# Designing a minibinder against a bacterial invasin/adhesin

How does a small protein grip a surface made largely of β-strands and loops rich in serine, threonine and glycine? Backbone groups need hydrogen-bond partners, hydrophobic side chains need cover, and the short polar side chains offer little to hold. That is the problem posed by this site on a putative invasin/adhesin protein from Gammaproteobacteria.

Target sequence: MLARSGKVTVKVTGNSSTAHVASFIADPSTIAATNSDLSTLKATVEDGSGNLIEGLTVYFALKSGSTTLTSLTAVTDQNGIATTSVKGAITGSVTVSTVTSKQ

Starting binder: SRFLRELREIRREFRRVMRERGLSPEEFLRRYQEISNRKQRLRYEVERENGGRSPRLRVRVELPPENMSLEDQYRDLARAQQEDLDELERLIRQ

In silico complex, binder last:
């Protein structure tokens, strides 16, 4: 009978060995330099097949500019999203990068 | 000047962090962020003496190039930090 071999519904959990940040956004992308207003940074992590990965630690670094990252790390939630934020009192531009810790 | 003295201290500590071995990514990035915080404080003091600026902060995000090793990512971060410190020095000296 082909039933066993032909149709298998498989729930795919993400494979951390192929993990990458597929999307990284800042919202809002412009804030008042009050040192109180926050821009939320969201990094979405997927495996090489596009499956979301929960429970993975993402690292963030201030690449340029002068601002405060509220957390240098975040763990992806069930939607594969790791979240941090920035604020600052100095006008200008800042750039935040993710840092990939895999070997 | 006192600004240049603090900048020299920031550069010295930055070099120390970049030479340190055995740090986990979290430990390295925490130490790196401390350098960025000192830079921010110094820049704030310099800009206060220069009369203030527009009150807006533009936030940009980047992903490291695909296949960049952790070591190369650290090197890229260090390059960007050095450029910021060099710019701050120019601001102090003008």
């Amino acid at each position: 009978m082909l039933a066993r071999s032909g149709k298998v519904t498989v729930k795919v959990t993400g494979n951390s060995s192929t993990a990458h940040v597929a999307s990284f956004i800042a919202d809002p992308s412009t804030i008042a330099a009050t040192n109180s207003d926050l821009s939320t940074l969201k990094a979405t992590v997927e495996d090489g097949s596009g499956n979301l990965i929960e429970g993975l630690t993402v690292y963030f670094a201030l690449k340029s500019g002068s601002t405060t990252l509220t957390s240098l790390t975040a763990v992806t939630d069930q939607n594969g999203i790791a979240t941090t934020s920035v604020k600052g009192a100095i006008t200008g531009s800042v750039t935040v990068s993710t840092v990939t810790s895999k070997q | 000047s006192r600004f240049l003295r603090e900048l020299r201290e920031i550069r010295r500590e930055f070099r120390r962090v970049m030479r340190e071995r055995g740090l986990s990514p979290e430990e390295f990035l925490r130490r790196y962020q401390e350098i960025s915080n000192r830079k921010q404080r110094l820049r704030y003091e310099v800009e206060r003496e220069n009369g203030g600026r527009s009150p807006r902060l533009r936030v940009r995000v980047e992903l490291p190039p695909e296949n960049m090793s952790l070591e190369d990512q650290y090197r890229d971060l260090a390059r960007a930090q050095q450029e910021d410190l060099d710019e701050l020095e120019r601001l102090i000296r003008q």

The 94-residue binder slots a strand between target strands and lays its second and third helices across the neighboring surface. Nothing here is measured: the structures and the effects on binding are all computed. Each mutant is compared with the parent, meaning the best design so far, and its substitutions carry forward only if it improves on that design.

## 1. Tyr44Glu

It would seem that Tyr44Glu leaves predicted affinity for the target about where it was. Tyrosine at this spot in the binder's second helix rests against target Ile90, and glutamate does the same. The aromatic ring appears dispensable for that contact, but with nothing gained, the parent keeps it.

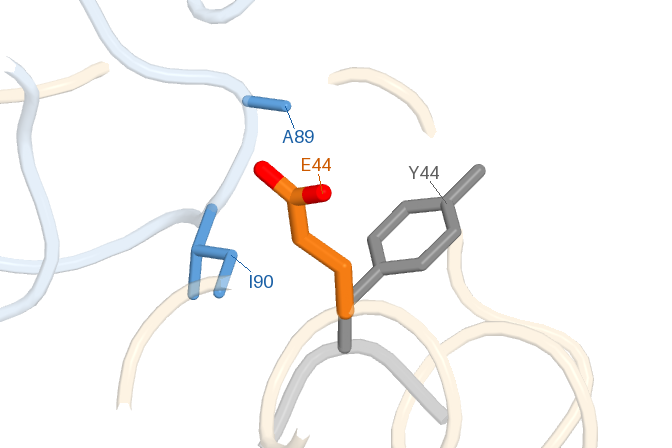
Tyr44Glu, with the old side chain in gray, the new one in orange, and target Ala89 and Ile90 in blue. Throughout, dashed lines are the polar contacts of just the one model drawn; only those that persist from model to model count as bonds in the text.

## 2. Arg53Phe

After Arg53Phe, the predicted affinity is higher. The arginine, in the loop before the binder's strand, only grazes target Thr91, and phenylalanine makes no lasting target contact. The benefit may be indirect, since binder Ser54 gains a hydrogen bond to target Thr91 and binder Arg60 settles against target Thr95. This mutant becomes the parent.

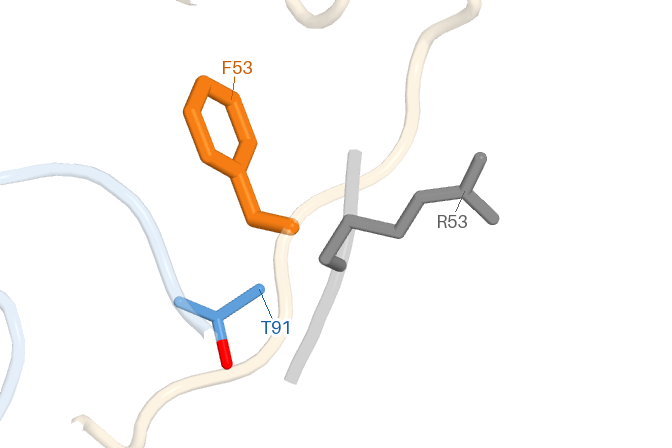
Arg53Phe, shown with target Thr91.

## 3. Gln33Val

Engineered into the parent, Gln33Val greatly loosens modelled binding. Both side chains reach target Leu72 from the second helix, but contacts farther along shift: binder Lys39 loses its hydrogen bond to the backbone of target Gly65, and binder Arg43 moves from target Ile90 to Ser66. Valine branches close to the backbone and suits helices poorly, which may disturb how this one sits.

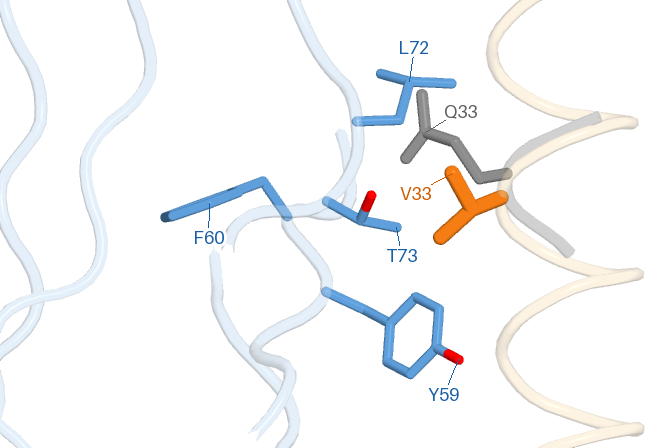
Gln33Val, with the old binder laid onto the new pose, beside target Tyr59, Phe60, Leu72 and Thr73.

## 4. Asp84Gly

Asp84Gly appears to leave computed affinity lower. In the binder's third helix, aspartate touches target Ser64 and hydrogen-bonds to the backbone of target Gly65. Glycine keeps neither contact, and binder Lys39 also lets go of Gly65. The likely cost is a weaker polar hold on this target loop, perhaps compounded by a floppier helix.

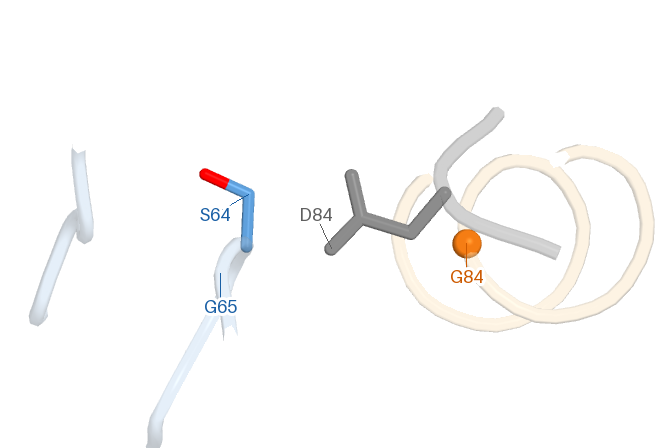
Asp84Gly beside target Ser64 and Gly65.

## 5. Tyr44Asp

After Tyr44Asp, the expected affinity is far lower. Aspartate still touches target Ile90, although binder Leu57 loses contact with target Thr67. Since glutamate is tolerated here, negative charge alone is a poor explanation. Aspartate is shorter and less comfortable in a helix, and either difference could matter.

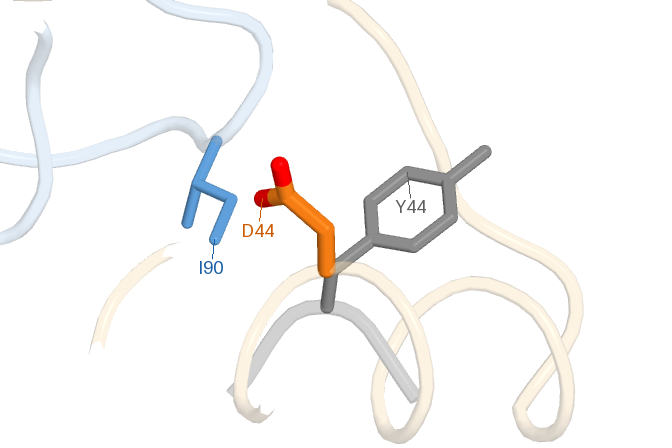
Tyr44Asp next to target Ile90.

## 6. Gln40Glu

Introducing Gln40Glu into the parent sharply weakens predicted binding. From the second helix, glutamine lies against target Ser66 and Thr67 and hydrogen-bonds to Thr68. Glutamate shifts toward target Gly65 and Ser66 and loses that bond, while binder Lys39 loses its bond to Gly65. A carboxylate cannot donate hydrogen bonds as an amide can, which may make it a poor partner for this oxygen-rich loop.

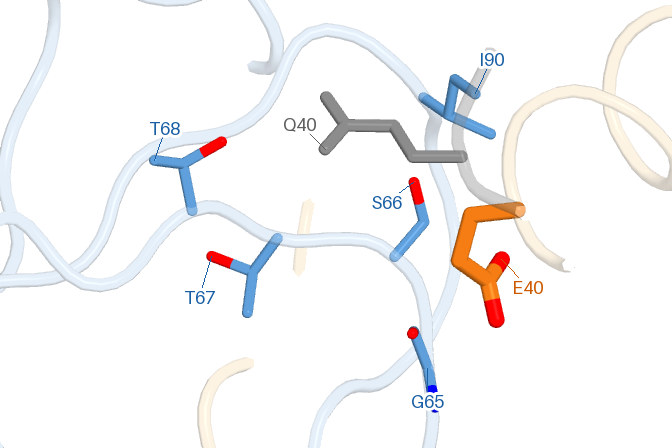
Gln40Glu with target Gly65, Ser66, Thr67, Thr68 and Ile90.

## 7. Leu57Val

It would seem that Leu57Val leaves modelled affinity higher. This position in the binder's strand keeps its backbone hydrogen bond and packing with target Ile31, but trades target Thr67, Gly88 and Val94 for Ala33, Ala89, Ile90, Thr91 and Ser93. Binder Val59 gains contact with target Ser29 and Ile31, and binder Glu26 bonds to target Tyr59, though hydrogen bonds to target Thr91 and Gly92 are lost.

Valine's smaller size and preference for strands may help this segment seat itself. The substitution joins Arg53Phe in the parent.

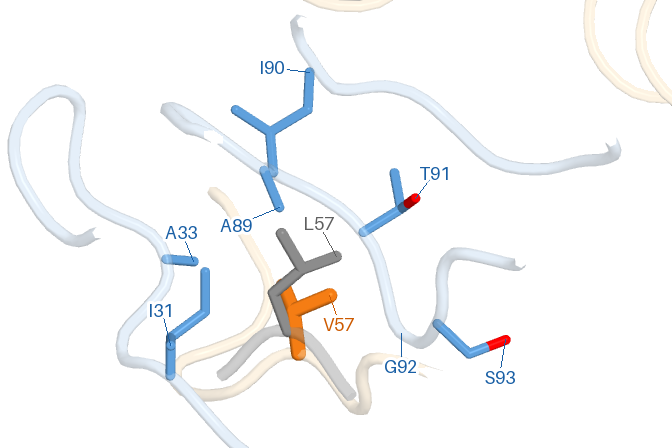
Leu57Val among target Ile31, Ala33 and Ala89 through Ser93.

## 8. Ser36Asn

After Ser36Asn, the computed affinity is lower. Serine in the second helix scarcely reaches target Leu62, whereas asparagine presses against it. Meanwhile, binder Val57 loses target Ala89, Thr91 and Ser93. The cause is uncertain, but a polar amide may pay more to shed water beside a leucine than it recovers from the contact.

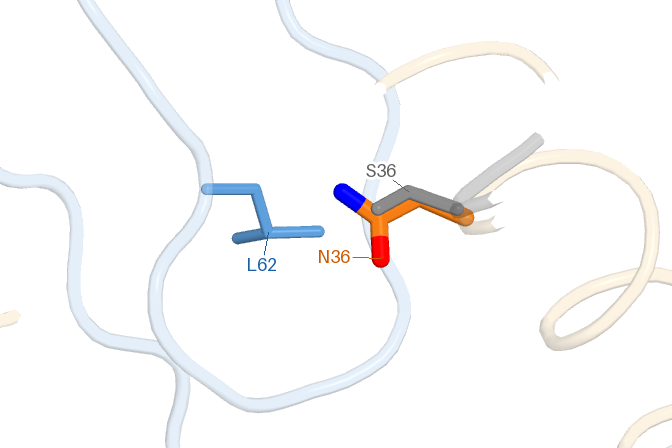
Ser36Asn next to target Leu62.

## 9. Gln40Arg

Built into the parent, Gln40Arg greatly loosens predicted binding. Arginine keeps glutamine's contacts with target Ser66 and Thr67 and adds hydrogen bonds to Thr68 and the backbone of Thr67. Binder Val57 again parts from target Ala89, Thr91 and Ser93. The local chemistry looks attractive, and the contacts do not clearly explain so large a decline.

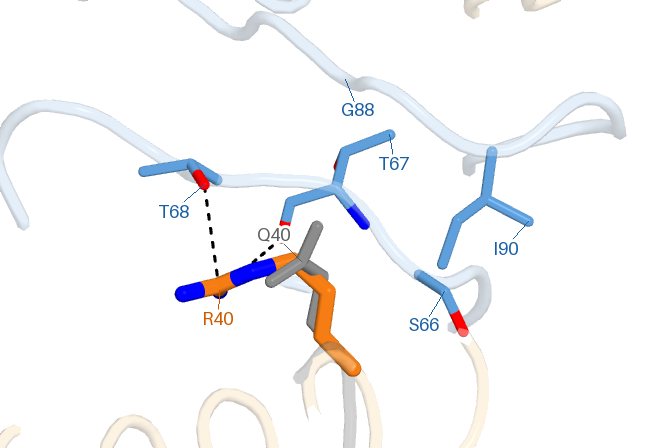
Gln40Arg with target Ser66, Thr67, Thr68, Gly88 and Ile90.

## 10. Arg43Lys

Arg43Lys seems to leave the expected affinity lower. Arginine extends from the second helix across target Ser66, Ile90 and Thr91, while lysine reaches only Ile90. The charge is unchanged, so the loss probably reflects shape: arginine's longer reach and broad, flat tip can bridge neighboring target loops.

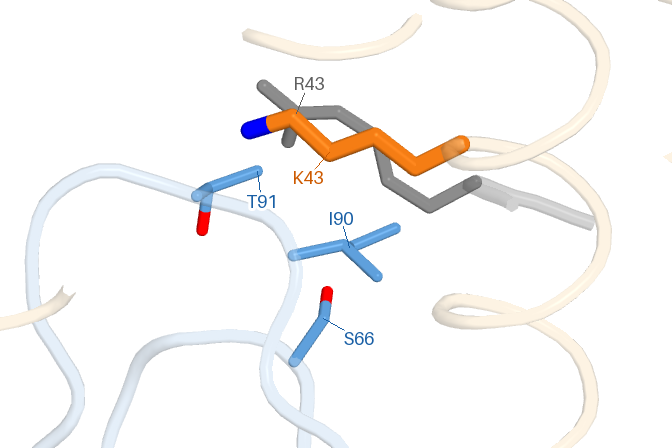
Arg43Lys beside target Ser66, Ile90 and Thr91.

## 11. Arg60Ile

After Arg60Ile, the modelled affinity is lower. This strand position keeps its backbone hydrogen bonds with target Val94 and Val96 and its contact with Thr95, so nothing local explains the result. Elsewhere, binder Glu26 loses its bond to target Tyr59, and binder Arg58 leaves target Ser93. A strand-favoring side chain is evidently no guarantee of improvement.

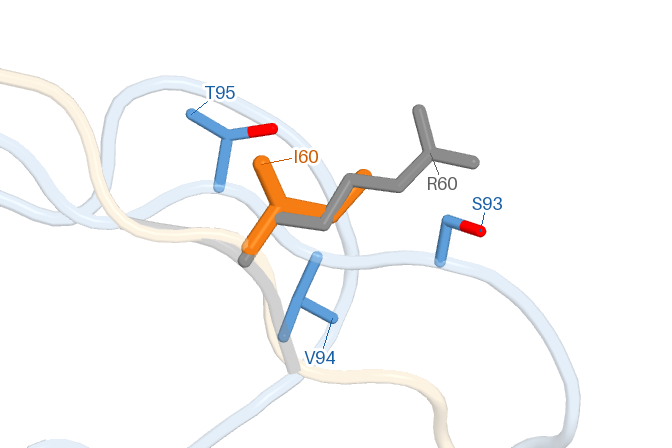
Arg60Ile alongside target Ser93, Val94 and Thr95.

## 12. Tyr32Leu and Pro55Arg

Engineered into the parent together, Tyr32Leu and Pro55Arg severely weaken computed binding. In the second helix, leucine loses tyrosine's faint contact with target Leu62. In the binder's loop, Arg55 keeps proline's backbone bond with target Ala33 and adds another to Thr91, while binder Lys39 releases target Gly65. Losing either the aromatic bulk or proline's stiffness could be responsible, and this mutant cannot separate them.

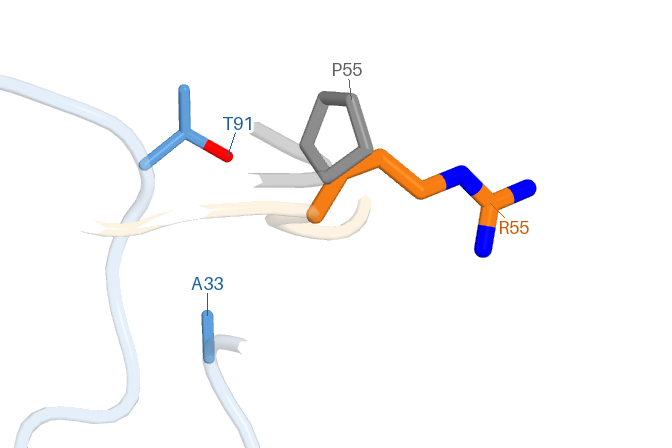
Pro55Arg with target Ala33 and Thr91.

## 13. Ser69Gln

It would seem that Ser69Gln leaves predicted affinity far lower. Serine, in the loop leading into the third helix, only brushes target Gln103, and glutamine finds no stable partner. Farther away, binder Glu26 loses its bond to target Tyr59. Serine often caps the start of a helix, so the damage may lie in the binder's own fold, though the contacts cannot establish that.

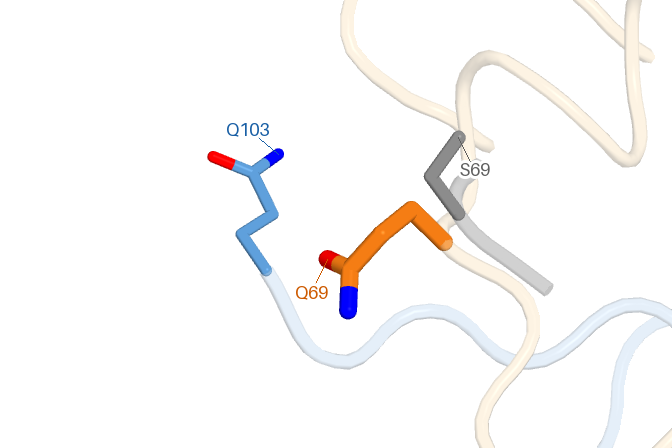
Ser69Gln, shown with target Gln103.

## 14. Gln40Arg and Ser54Gly

After Gln40Arg and Ser54Gly together, the predicted affinity is higher. Binder Arg40 again hydrogen-bonds to target Thr68 and the backbone of Thr67, while loop residue Gly54, like the serine before it, only skims the target. Binder Arg56 gains backbone bonds with target Thr91 and Gly92, and binder Tyr44 reaches target Ala89.

Gln40Arg alone does far worse in this same parent, so Ser54Gly makes the difference when arginine is present. A more flexible loop may let helix and strand fit at once, although glycine is not tested alone. Binder Val57 loses target Ala89, Thr91 and Ser93 here too, so that loss is unlikely to explain the earlier declines by itself. Both substitutions carry forward.

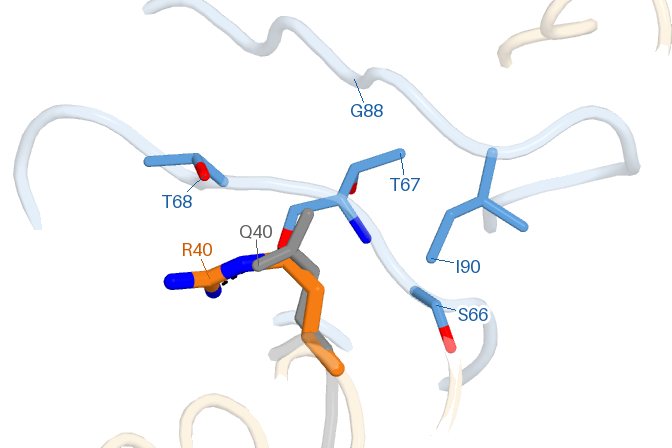
Gln40Arg beside target Ser66, Thr67, Thr68, Gly88 and Ile90.

## 15. Arg40Gly and Val61Ile

Placed in the parent, Arg40Gly and Val61Ile are predicted to loosen binding drastically. No reliable bound arrangement emerges, so the new contacts are unknown. Glycine removes the side chain that holds target Ser66, Thr67 and Thr68, and isoleucine may crowd the spot where the binder's strand meets target Phe24 and Ile25. Either or both could be to blame.

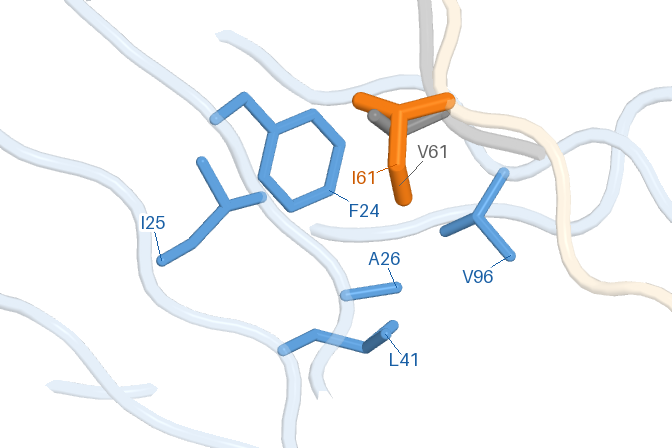
Val61Ile with target Phe24, Ile25, Ala26, Leu41 and Val96.

## 16. Gln73Leu

Gln73Leu appears to leave computed affinity far lower. Glutamine in the third helix hydrogen-bonds to the backbone of target Thr100. Leucine's side chain cannot, and it leans on target Val99 instead, while binder Leu29 loses Val99 and binder Glu26 loses target Tyr59. A greasy contact seems a poor replacement for a directional bond that may help position both helices.

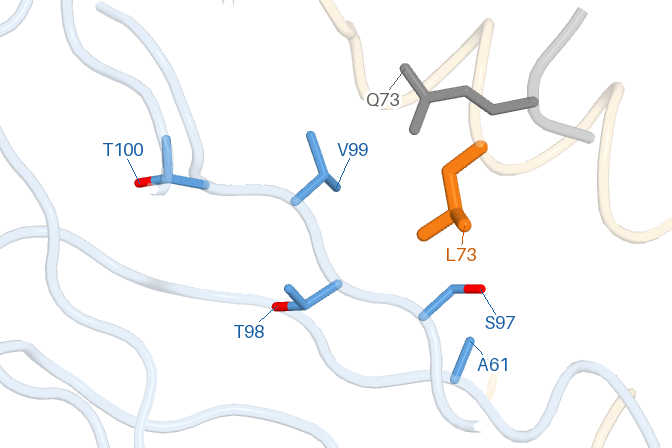
Gln73Leu near target Ala61 and Ser97 through Thr100.

## 17. Leu29Pro

After Leu29Pro, the expected affinity is lower. Leucine in the second helix covers target Tyr59 and Val99, whereas proline makes only glancing contact with target Phe60 and Leu72. Binder Arg40 also loses its bond to target Thr68. Proline probably costs hydrophobic burial and, lacking a backbone NH, may distort the helix too.

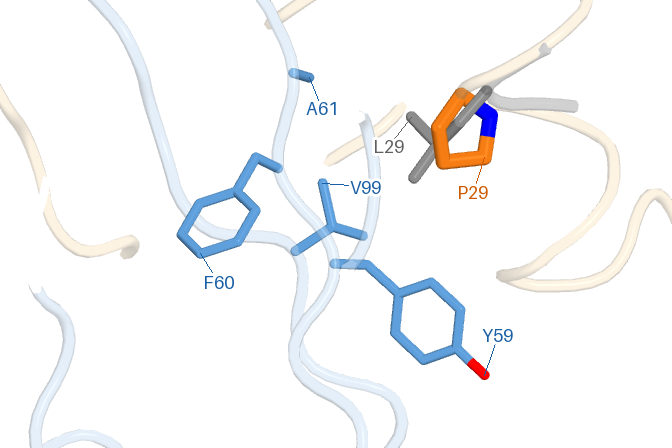
Leu29Pro with target Tyr59, Phe60, Ala61 and Val99.

## 18. Arg56Met

Engineered into the parent, Arg56Met roughly preserves modelled binding. At the start of the binder's strand, methionine touches target Thr30 and makes backbone hydrogen bonds with target Thr91 and Gly92, just as arginine does. The position appears to work through its backbone and a long side chain, with little need for charge. The parent keeps arginine.

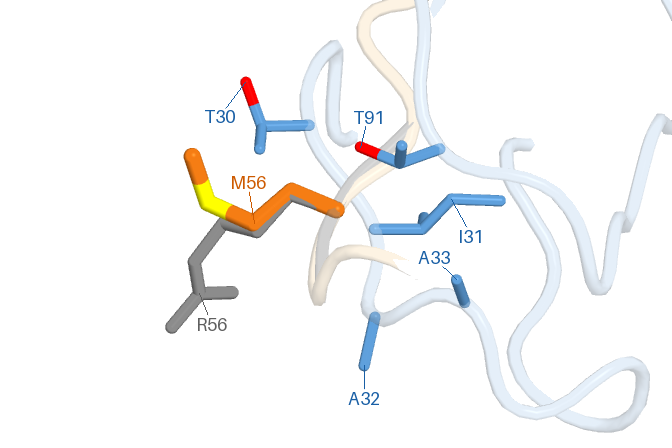
Arg56Met alongside target Thr30 through Ala33, and Thr91.

## 19. Gln33Met

It would seem that Gln33Met leaves predicted affinity about where it was. Methionine keeps the second helix's contact with target Leu72 and adds Leu69, while binder Glu26 loses its bond to target Tyr59. Set beside the valine result, this suggests that a long, helix-friendly side chain matters more here than polarity. The parent is unchanged.

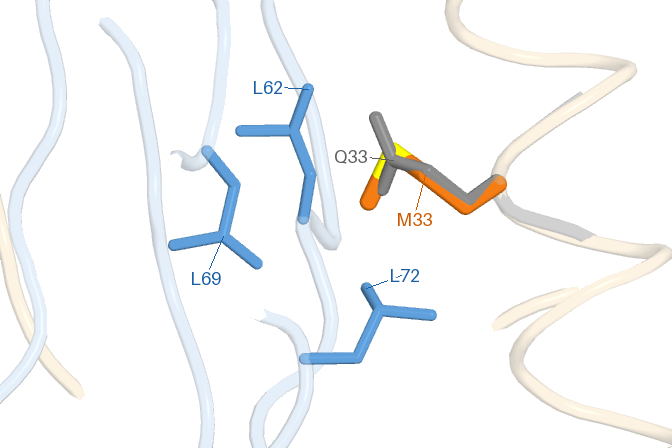
Gln33Met beside target Leu62, Leu69 and Leu72.

## The resulting design

The best design carries Gln40Arg, Arg53Phe, Ser54Gly and Leu57Val. It is predicted to bind far better than the starting design, and its interface is modelled with confidence.

Final sequence: SRFLRELREIRREFRRVMRERGLSPEEFLRRYQEISNRKRRLRYEVERENGGFGPRVRVRVELPPENMSLEDQYRDLARAQQEDLDELERLIRQ

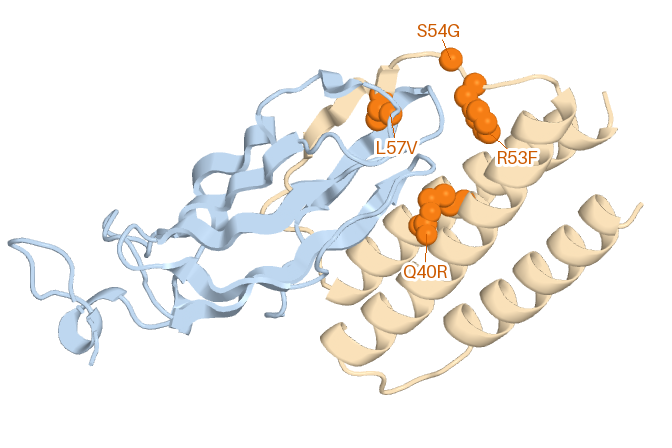
The whole final complex, with the target in pale blue, the binder in pale orange and side chains that differ from the start as orange spheres.

## What this target wants

The predictions favor a binder strand whose backbone pairs with target Ser29 and Ile31 on one side and Gly92, Val94, Val96 and Thr98 on the other. Compact hydrophobic side chains at binder positions 57, 59 and 61 supply the packing, with valine preferred over leucine at 57. Binder position 56 accepts arginine or methionine, while 60 prefers arginine to isoleucine. Binder Glu62 and Asp76 form salt bridges with target Lys63, though neither is varied here.

In the binder's helices, the predictions favor polar side chains that reach the target's backbone, notably Gln73 and Asp84, along with hydrophobic Leu29, the broad tip of Arg43, a small serine at 36 and longer side chains at 33 and 44. Position 40 appears to want a hydrogen-bond donor, with arginine favored only alongside Gly54. The binder's loops matter despite their sparse contacts, with Phe53 and Ser69 both preferred.

The changes to avoid are those that put a poor helix former in place of a better one, bring negative charge to binder position 40, or trade a hydrogen bond to the target's backbone for a greasy contact.